# Shaping an antibody against a viral receiver domain protein

A tryptophan offers its broad indole ring from a helix of the target, the cyclic-phosphate processing Receiver domain-containing protein from Stanwilliamsviridae. Around it lie methionines, other aromatic rings and several polar side chains, all facing an antibody Fv. Nothing here is tested at the bench: both the structures and the effects on binding are computed.

Target sequence, possibly a single domain: MRVWLDDLREAPDGWLWLTSSHAAINWLEWARMMNVHPQVWSFDHDLGGDDTSRIVVLWMCEHNFWPVECKVHSANPVGIEWLRGMIQRYAPEGTLK

Starting Fv: VH: EVQLVESGGGLVQPKGSLKLSCAASGFTFSLSIMNWVRQAPGKGLEWVARIYSKSLNYVTYYADSVKDRFTISRDDSQSMLYLQMNNLKTEDTAMYYCVRVAFPYWGQGTSVTVSS VL: DIQMTQSPASLSASVGETVTITCRASGNIYNFLAWFQQKQGKSPQLLVYNANTLLDGVPSRFSGSGSGTQYSLKINSLQPEDFGSYYCQHGLGPSQTFGGGTKLEIK

Co-folded model of the target and the binder:
Amino acid sequence: MRVWLDDLREAPDGWLWLTSSHAAINWLEWARMMNVHPQVWSFDHDLGGDDTSRIVVLWMCEHNFWPVECKVHSANPVGIEWLRGMIQRYAPEGTLK
Amino acid sequence: EVQLVESGGGLVQPKGSLKLSCAASGFTFSLSIMNWVRQAPGKGLEWVARIYSKSLNYVTYYADSVKDRFTISRDDSQSMLYLQMNNLKTEDTAMYYCVRVAFPYWGQGTSVTVSS
Amino acid sequence: DIQMTQSPASLSASVGETVTITCRASGNIYNFLAWFQQKQGKSPQLLVYNANTLLDGVPSRFSGSGSGTQYSLKINSLQPEDFGSYYCQHGLGPSQTFGGGTKLEIK
Repeated sequence: MRVWLDDLREAPDGWLWLTSSHAAINWLEWARMMNVHPQVWSFDHDLGGDDTSRIVVLWMCEHNFWPVECKVHSANPVGIEWLRGMIQRYAPEGTLK
Repeated sequence: EVQLVESGGGLVQPKGSLKLSCAASGFTFSLSIMNWVRQAPGKGLEWVARIYSKSLNYVTYYADSVKDRFTISRDDSQSMLYLQMNNLKTEDTAMYYCVRVAFPYWGQGTSVTVSS
Repeated sequence: DIQMTQSPASLSASVGETVTITCRASGNIYNFLAWFQQKQGKSPQLLVYNANTLLDGVPSRFSGSGSGTQYSLKINSLQPEDFGSYYCQHGLGPSQTFGGGTKLEIK
């Protein structure tokens, strides 16, 4: 399963498109219960209004439940730094690409 | 073994208030996203409210039908989930269930009747 | 939010028959669909998640299928204990939207 978290830019063909942090966390709760790890998760930082991907990465940290691979495709340089920094620090080595 | 036990239901008049409780055991409650789901007599299931963990800033979401009347809250030290229901209406009459997100585990429910 | 339309609303069948219950989503839910069984007077119990994965302990006569916007629960060789109500639920979006339910009565 490949996941694209972005409120504006459409997911690549064959990817699951999620548009909010709430949808992402709901999906992750289902995935964790089933012990189904996404193969790839690509994050935008800003998800519209006050919503961001930060809470999704915090969820992954809290449950120690990570995609095999994490990517960041945001244009927000502060957001990129925060997301990549958290993934690099807490996810298994090699998760961040 | 996961257990969820709801309590606090009863008969209440319209515009009244009631607070439901759910005692949780058998899992790490403080890390779990918790929900209330209700079922009116002879009707289907309706999601009511959700609350995130402390690490996720206790963010809450509500169904439109209960927004601004119901408040979901939790006490992680006691492993308790709550639903404060204010300005109750007859359409709030239902069995109320405490539920974890994505879930095999439901409580037995607590019955709320809103009637003149 | 994505709406679920479940059909039929009620269904009568005999022991040994095969039945199919359908849920249609108003948009693609990417197999984020669960099926629940609720027996009279009891809380719902999960049968199927991720559209087609049976929860451990669920009899193999139950099967889930579908993709995109169309999903089904099939019950082969109905048993007396299969009587009750069935609900689908999608896992996308801020609410956990349920289908309207199907009441299954055994003749």

Numbering is sequential along each chain. Binder residues are marked VH or VL, and all others belong to the target. Each design is made from, and compared with, the best so far, called the incumbent.

## VH L31K and VL G91A

Together, these changes are predicted to be harmless, without displacing the starting incumbent. In CDR-H1, VH Lys31 keeps the leucine's contact with Glu62 and its backbone hydrogen bond to His63, adding a bond to the Glu62 backbone. In CDR-L3, VL Ala91 retains the backbone bond to Asn26 and brings a methyl group against Asn26 and Trp30. These extra contacts yield no net gain.

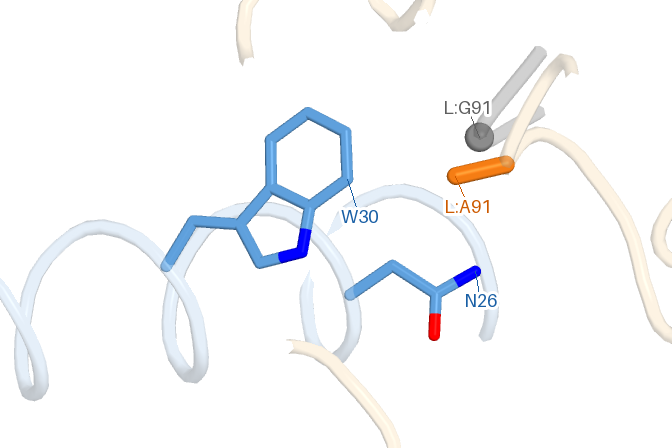
VL G91A beside Asn26 and Trp30, with the old binder laid onto the new pose, the old side chain gray, the new one orange and target residues blue. Each close-up shows one of several predicted models, with close polar atoms joined by dashes; some don't hold up in repeat predictions, and the text doesn't count them.

## VH R50K and VH Y52K

Predicted binding is far weaker. In the incumbent's CDR-H2, VH Arg50 hydrogen-bonds to Asn26, while VH Tyr52 bonds to His22 and rests against Ile25 and Ile55. The double lysine design cannot be placed reliably, so its contacts are unknown. Lysine has neither arginine's branched set of donors nor tyrosine's flat ring, and either loss could matter.

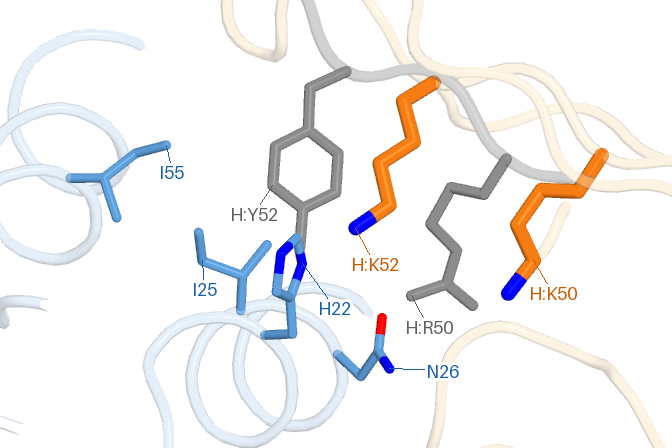
VH Y52K and R50K with His22, Ile25, Asn26 and Ile55.

## VH Y52W and VL L92I

This design comes out behind in the prediction. VH Trp52 covers Ser21, His22, Ile25 and Ile55, but the hydrogen bond to His22 disappears, as does that from VH Arg50 to Asn26. VL Ile92 reaches Leu16, where the leucine only grazed Leu18 and Asn26. The larger ring may disturb its polar neighbors more than its extra surface repays.

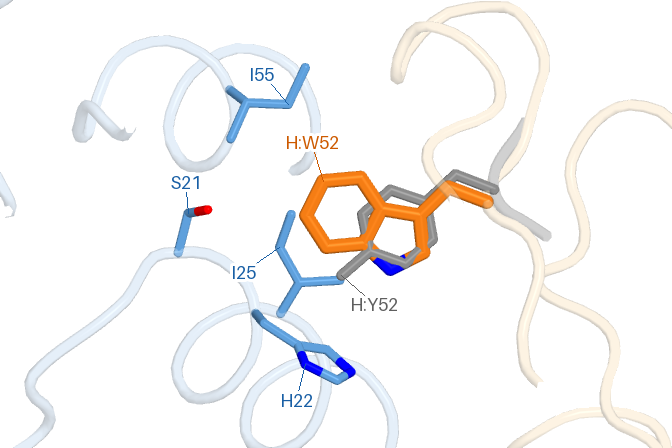
VH Y52W with Ser21, His22, Ile25 and Ile55.

## VH R50I and VH Y52F

The predicted effect is strongly negative, and again no trustworthy binding geometry emerges. Phenylalanine preserves the ring at VH 52, but neither new side chain can supply the former hydrogen bonds to Asn26 and His22. An aromatic ring alone seems insufficient for this pair of positions.

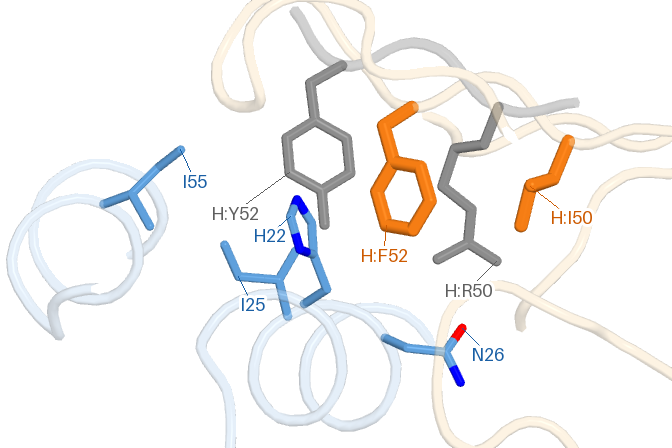
VH Y52F and R50I with His22, Ile25, Asn26 and Ile55.

## VH L31K and VL Q96L

Predicted binding is stronger, and this design becomes the incumbent. VH Lys31 preserves the contacts with Glu62 and His63, placing a positive charge near an acidic residue. VL Gln96 in CDR-L3 only brushed Asn26 and Trp30, and the leucine has no lasting target contact. VL Phe32 gains contact with Asn26, while VL Asn50 leaves Met34. Since the lysine brought no gain alongside VL G91A, VL Leu96 may contribute indirectly, but the contacts do not settle this.

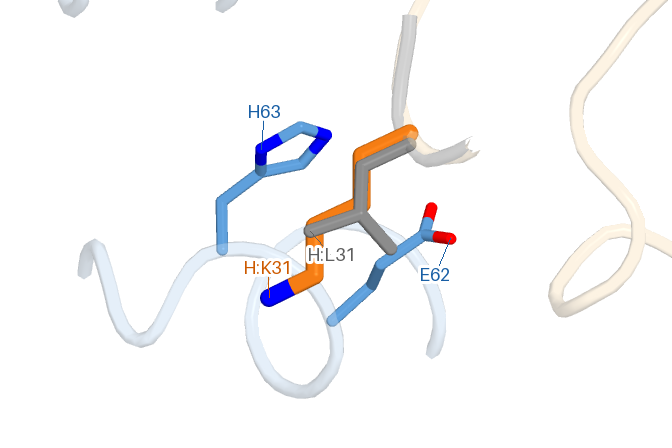
VH L31K with Glu62 and His63.

## VL F32V and VL Q89S

The prediction is level, so the incumbent stays. In CDR-L1, VL Phe32 spans Asn26, Trp27 and Trp30, whereas valine reaches only Trp27. VL Ser89 gives up the glutamine's marginal contact with Trp30, and VL Asn50 returns to Met34. The large ring at VL 32 appears dispensable.

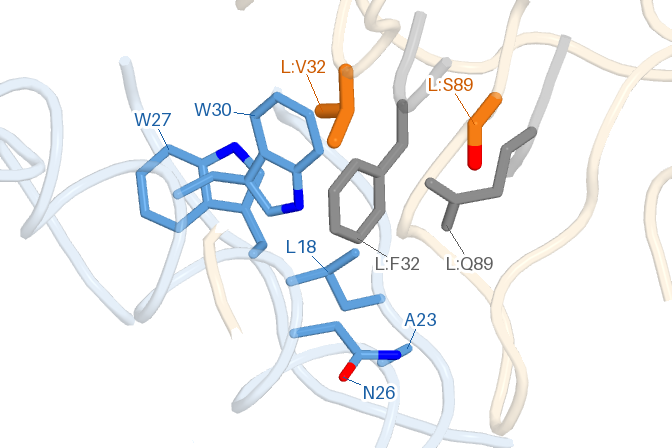
VL F32V and Q89S with Leu18, Ala23, Asn26, Trp27 and Trp30.

## VL F32L and VL G91A

Predicted binding is essentially unchanged, and neither change is kept. VL Leu32 holds Trp27 and trades Asn26 and Trp30 for Leu18 and Ala23, while VL Ala91 adds contact with Asn26. The VL Leu92 backbone gains hydrogen bonds to Ser20 and Ala23. Possibly offsetting these gains, VL Tyr30 leaves Leu16 and VH Ala102 leaves Met33.

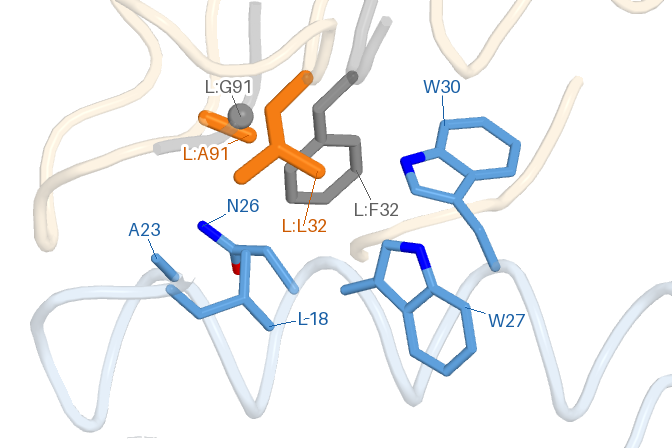
VL F32L and G91A with Leu18, Ala23, Asn26, Trp27 and Trp30.

## VL Y30R and VL F32L

This pair is predicted to be helpful and gives the new incumbent. VL Tyr30 lay against Leu16 and Trp17 on a target strand; arginine lies along Trp17 and Thr19. VL Leu32 again settles among Leu18, Ala23 and Trp27, and VL Leu92 forms a backbone-to-backbone bond with Ala23. Framework VL Leu46 also reaches Trp30, although VH Tyr52 loses Ile25. Arginine suits an aromatic neighbor and branched leucine suits a nonpolar hollow, but the credit belongs to the combination.

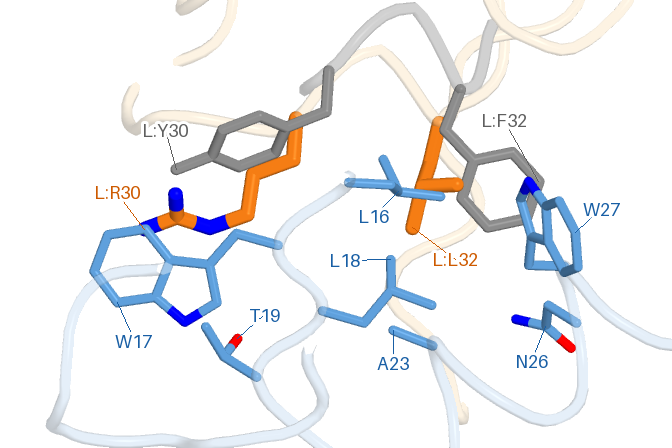
VL F32L and Y30R with Leu16, Trp17, Leu18, Thr19, Ala23, Asn26 and Trp27.

## VH S55L and VL G93T

Here the design falls far behind in the prediction. VH Ser55 in CDR-H2 donates a hydrogen bond to Glu62; leucine touches the glutamate but cannot bond to it. VL Thr93, like the glycine, hardly meets the target, yet the adjacent VL Leu92 loses its bond to Ala23. The bond from VH Lys31 to the Glu62 backbone also goes. A branched residue at VL 93 may strain the loop, compounding the loss of the serine.

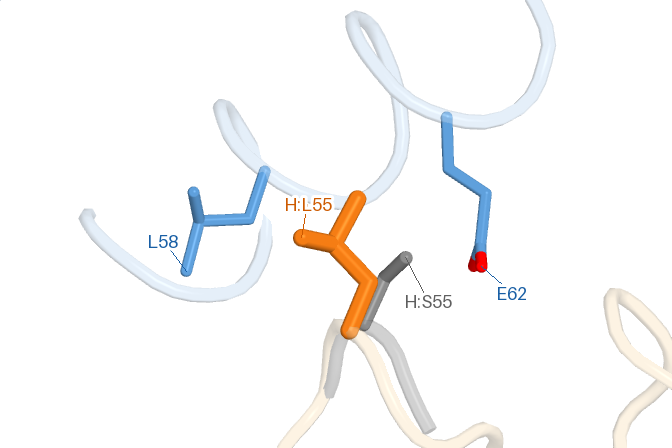
VH S55L with Leu58 and Glu62.

## VH V101A and VL L55V

These changes come out ahead in the prediction and are carried forward. In CDR-H3, VH Ala101 keeps Glu29 but drops the valine's contact with Asn26. In CDR-L2, VL Val55 stays at the fringe of Met34, as the leucine did. Elsewhere, VH Tyr52 regains Ile25, VL Leu32 reaches Trp30 and VL Leu46 meets Met33, despite VH Tyr52 losing its bond to His22 and VL Arg30 leaving Thr19. Smaller side chains may let their neighbors settle closer.

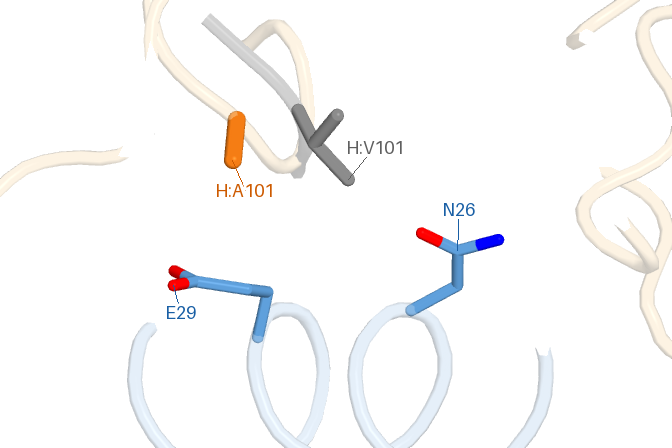
VH V101A with Asn26 and Glu29.

## VH S55L and VL P94A

The pair is predicted to be harmful. VH Leu55 again forfeits the hydrogen bond to Glu62. VL Ala94 still touches His22, as proline did, but may leave CDR-L3 less firmly shaped. Either could account for the decline.

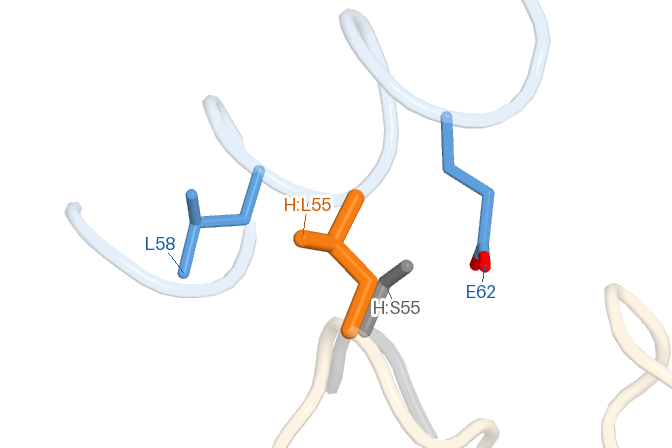
VH S55L with Leu58 and Glu62.

## VH S55L and VL G91A

The predicted effect is neutral, and the incumbent stands. The serine's bond to Glu62 is lost, while VL Ala91 adds contacts with Asn26 and Trp30 and VL Leu32 releases Trp30. Either the alanine compensates or the bond is worth little, so the earlier declines cannot be assigned to VH S55L alone.

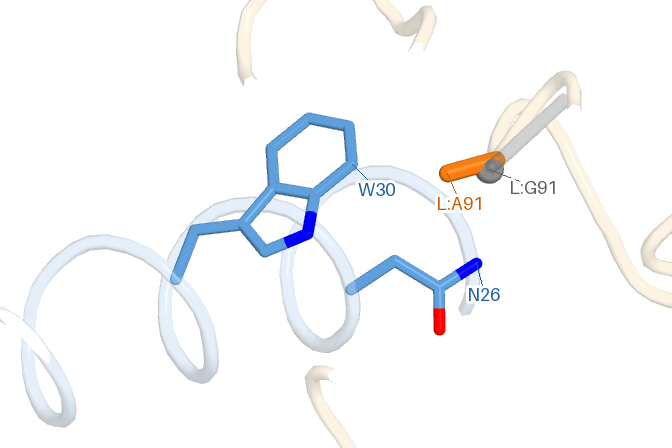
VL G91A with Asn26 and Trp30.

## VL L33V and VL V55M

This design ties with the incumbent in the prediction and is set aside. Both leucine and valine at VL 33 only skim Trp30. VL Met55 reaches Met33, where valine merely grazed Met34, but the added nonpolar contact brings no evident benefit.

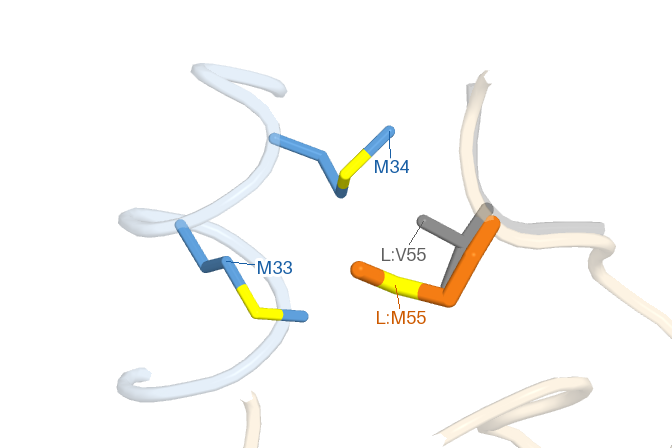
VL V55M with Met33 and Met34.

## VH S30M and VL R30F

Predicted binding is weaker. VH Met30 in CDR-H1 remains as peripheral to Glu62 as the serine was. VL Phe30 keeps Trp17 and adds Thr19, and VL Ala34 gains Trp30. The contacts do not explain the decline, though exposing two hydrophobic side chains in place of polar ones may carry a cost.

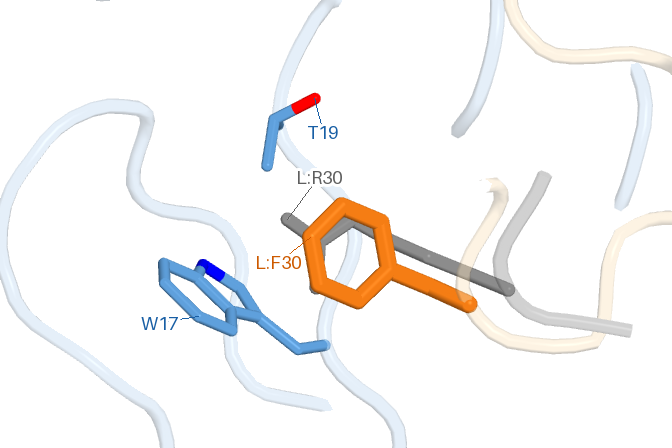
VL R30F with Trp17 and Thr19.

## VH R50A and VL R30Y

The prediction turns sharply negative. VH Ala50 cannot reach Asn26, and VL Tyr30 shifts from Trp17 to Leu16. VH Tyr52 recovers its bond to His22, but VH Ala102 loses Trp30, VL Leu32 loses Leu18 and VL Leu46 loses Met33. Because earlier incumbents carried VL Tyr30, the missing VH Arg50 is the likelier main cause.

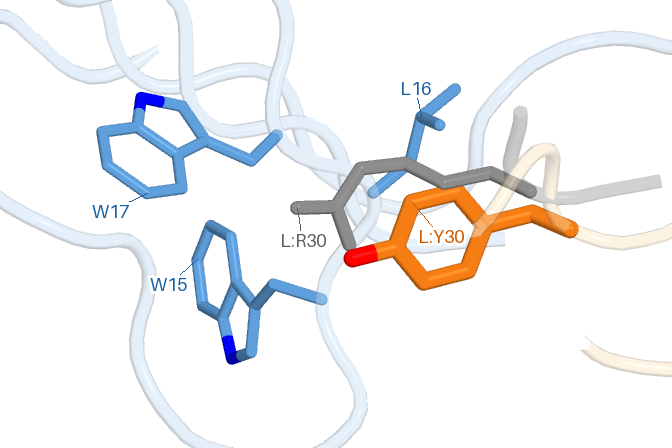
VL R30Y with Trp15, Leu16 and Trp17, the old binder laid onto the new pose.

## VH A102S and VL G93S

These changes put the design behind in the prediction. VH Ala102 in CDR-H3 nestles against Glu29, Trp30 and Met33; serine exchanges those contacts for a backbone hydrogen bond to Glu29. VL Ser93 remains marginal, near His22, and VL Asn50 loses a bond to Trp27. A hydroxyl may fit the largely nonpolar niche poorly, although losing the flexible glycine could also count.

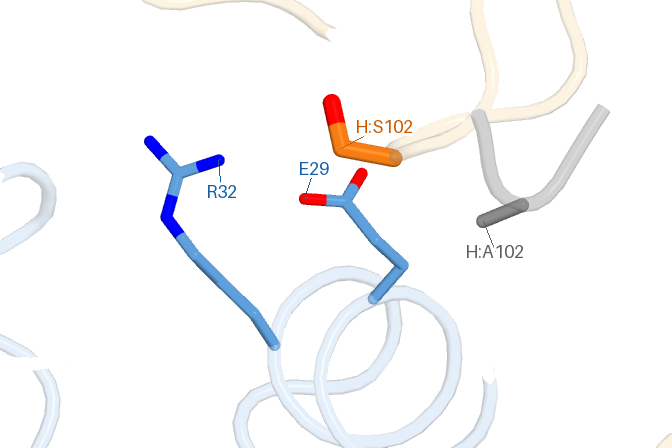
VH A102S with Glu29 and Arg32, the old binder laid onto the new pose.

## The assembled interface

The best design carries VH L31K and V101A with VL Y30R, F32L, L55V and Q96L. Its predicted binding is far stronger than that of the start, and its interface is modelled with confidence.

Its sequence is: VH: EVQLVESGGGLVQPKGSLKLSCAASGFTFSKSIMNWVRQAPGKGLEWVARIYSKSLNYVTYYADSVKDRFTISRDDSQSMLYLQMNNLKTEDTAMYYCVRAAFPYWGQGTSVTVSS VL: DIQMTQSPASLSASVGETVTITCRASGNIRNLLAWFQQKQGKSPQLLVYNANTLVDGVPSRFSGSGSGTQYSLKINSLQPEDFGSYYCQHGLGPSLTFGGGTKLEIK

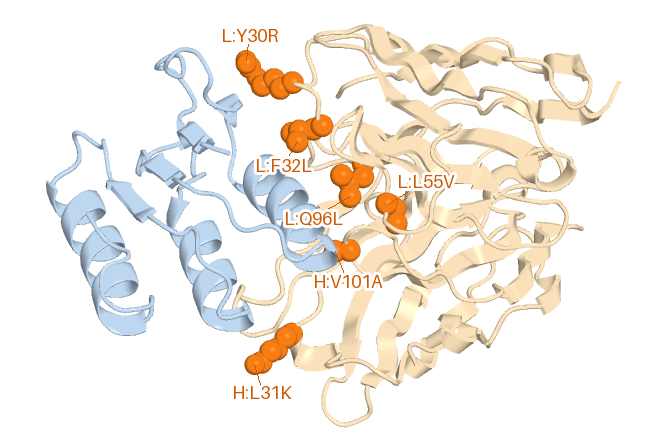
The final complex, with the target pale blue, the binder pale orange and side chains that differ from the start as orange spheres.

## What the target asks of a binder

The predictions favor a long hydrogen bond donor facing Asn26, supplied by VH Arg50 and joined by the VL Gly91 backbone. Every design replacing that arginine fares much worse in the prediction, though always with a second change. Beside it, tyrosine at VH 52 covers Ile25 and Ile55, and VH Leu56 meets Ile55, Leu58 and Trp59. Glu62 receives polar partners in VH Lys31, Ser53 and Ser55, although the last is not always needed.

Along the helix bearing Trp30, the predictions favor compact nonpolar residues: alanines at VH 101 and 102, and leucine at VL 32. VH Pro104 and framework VL Leu46 and Tyr49 complete the cover around Met33, while arginine at VL 30 suits Trp17.

The changes to avoid, each judged as part of a pair, are lysine, phenylalanine or tryptophan at VH 52, serine at VH 102, an aromatic ring in place of VL Arg30, and replacement of VL Gly93 or Pro94. Additional contacts alone do not ensure stronger predicted binding.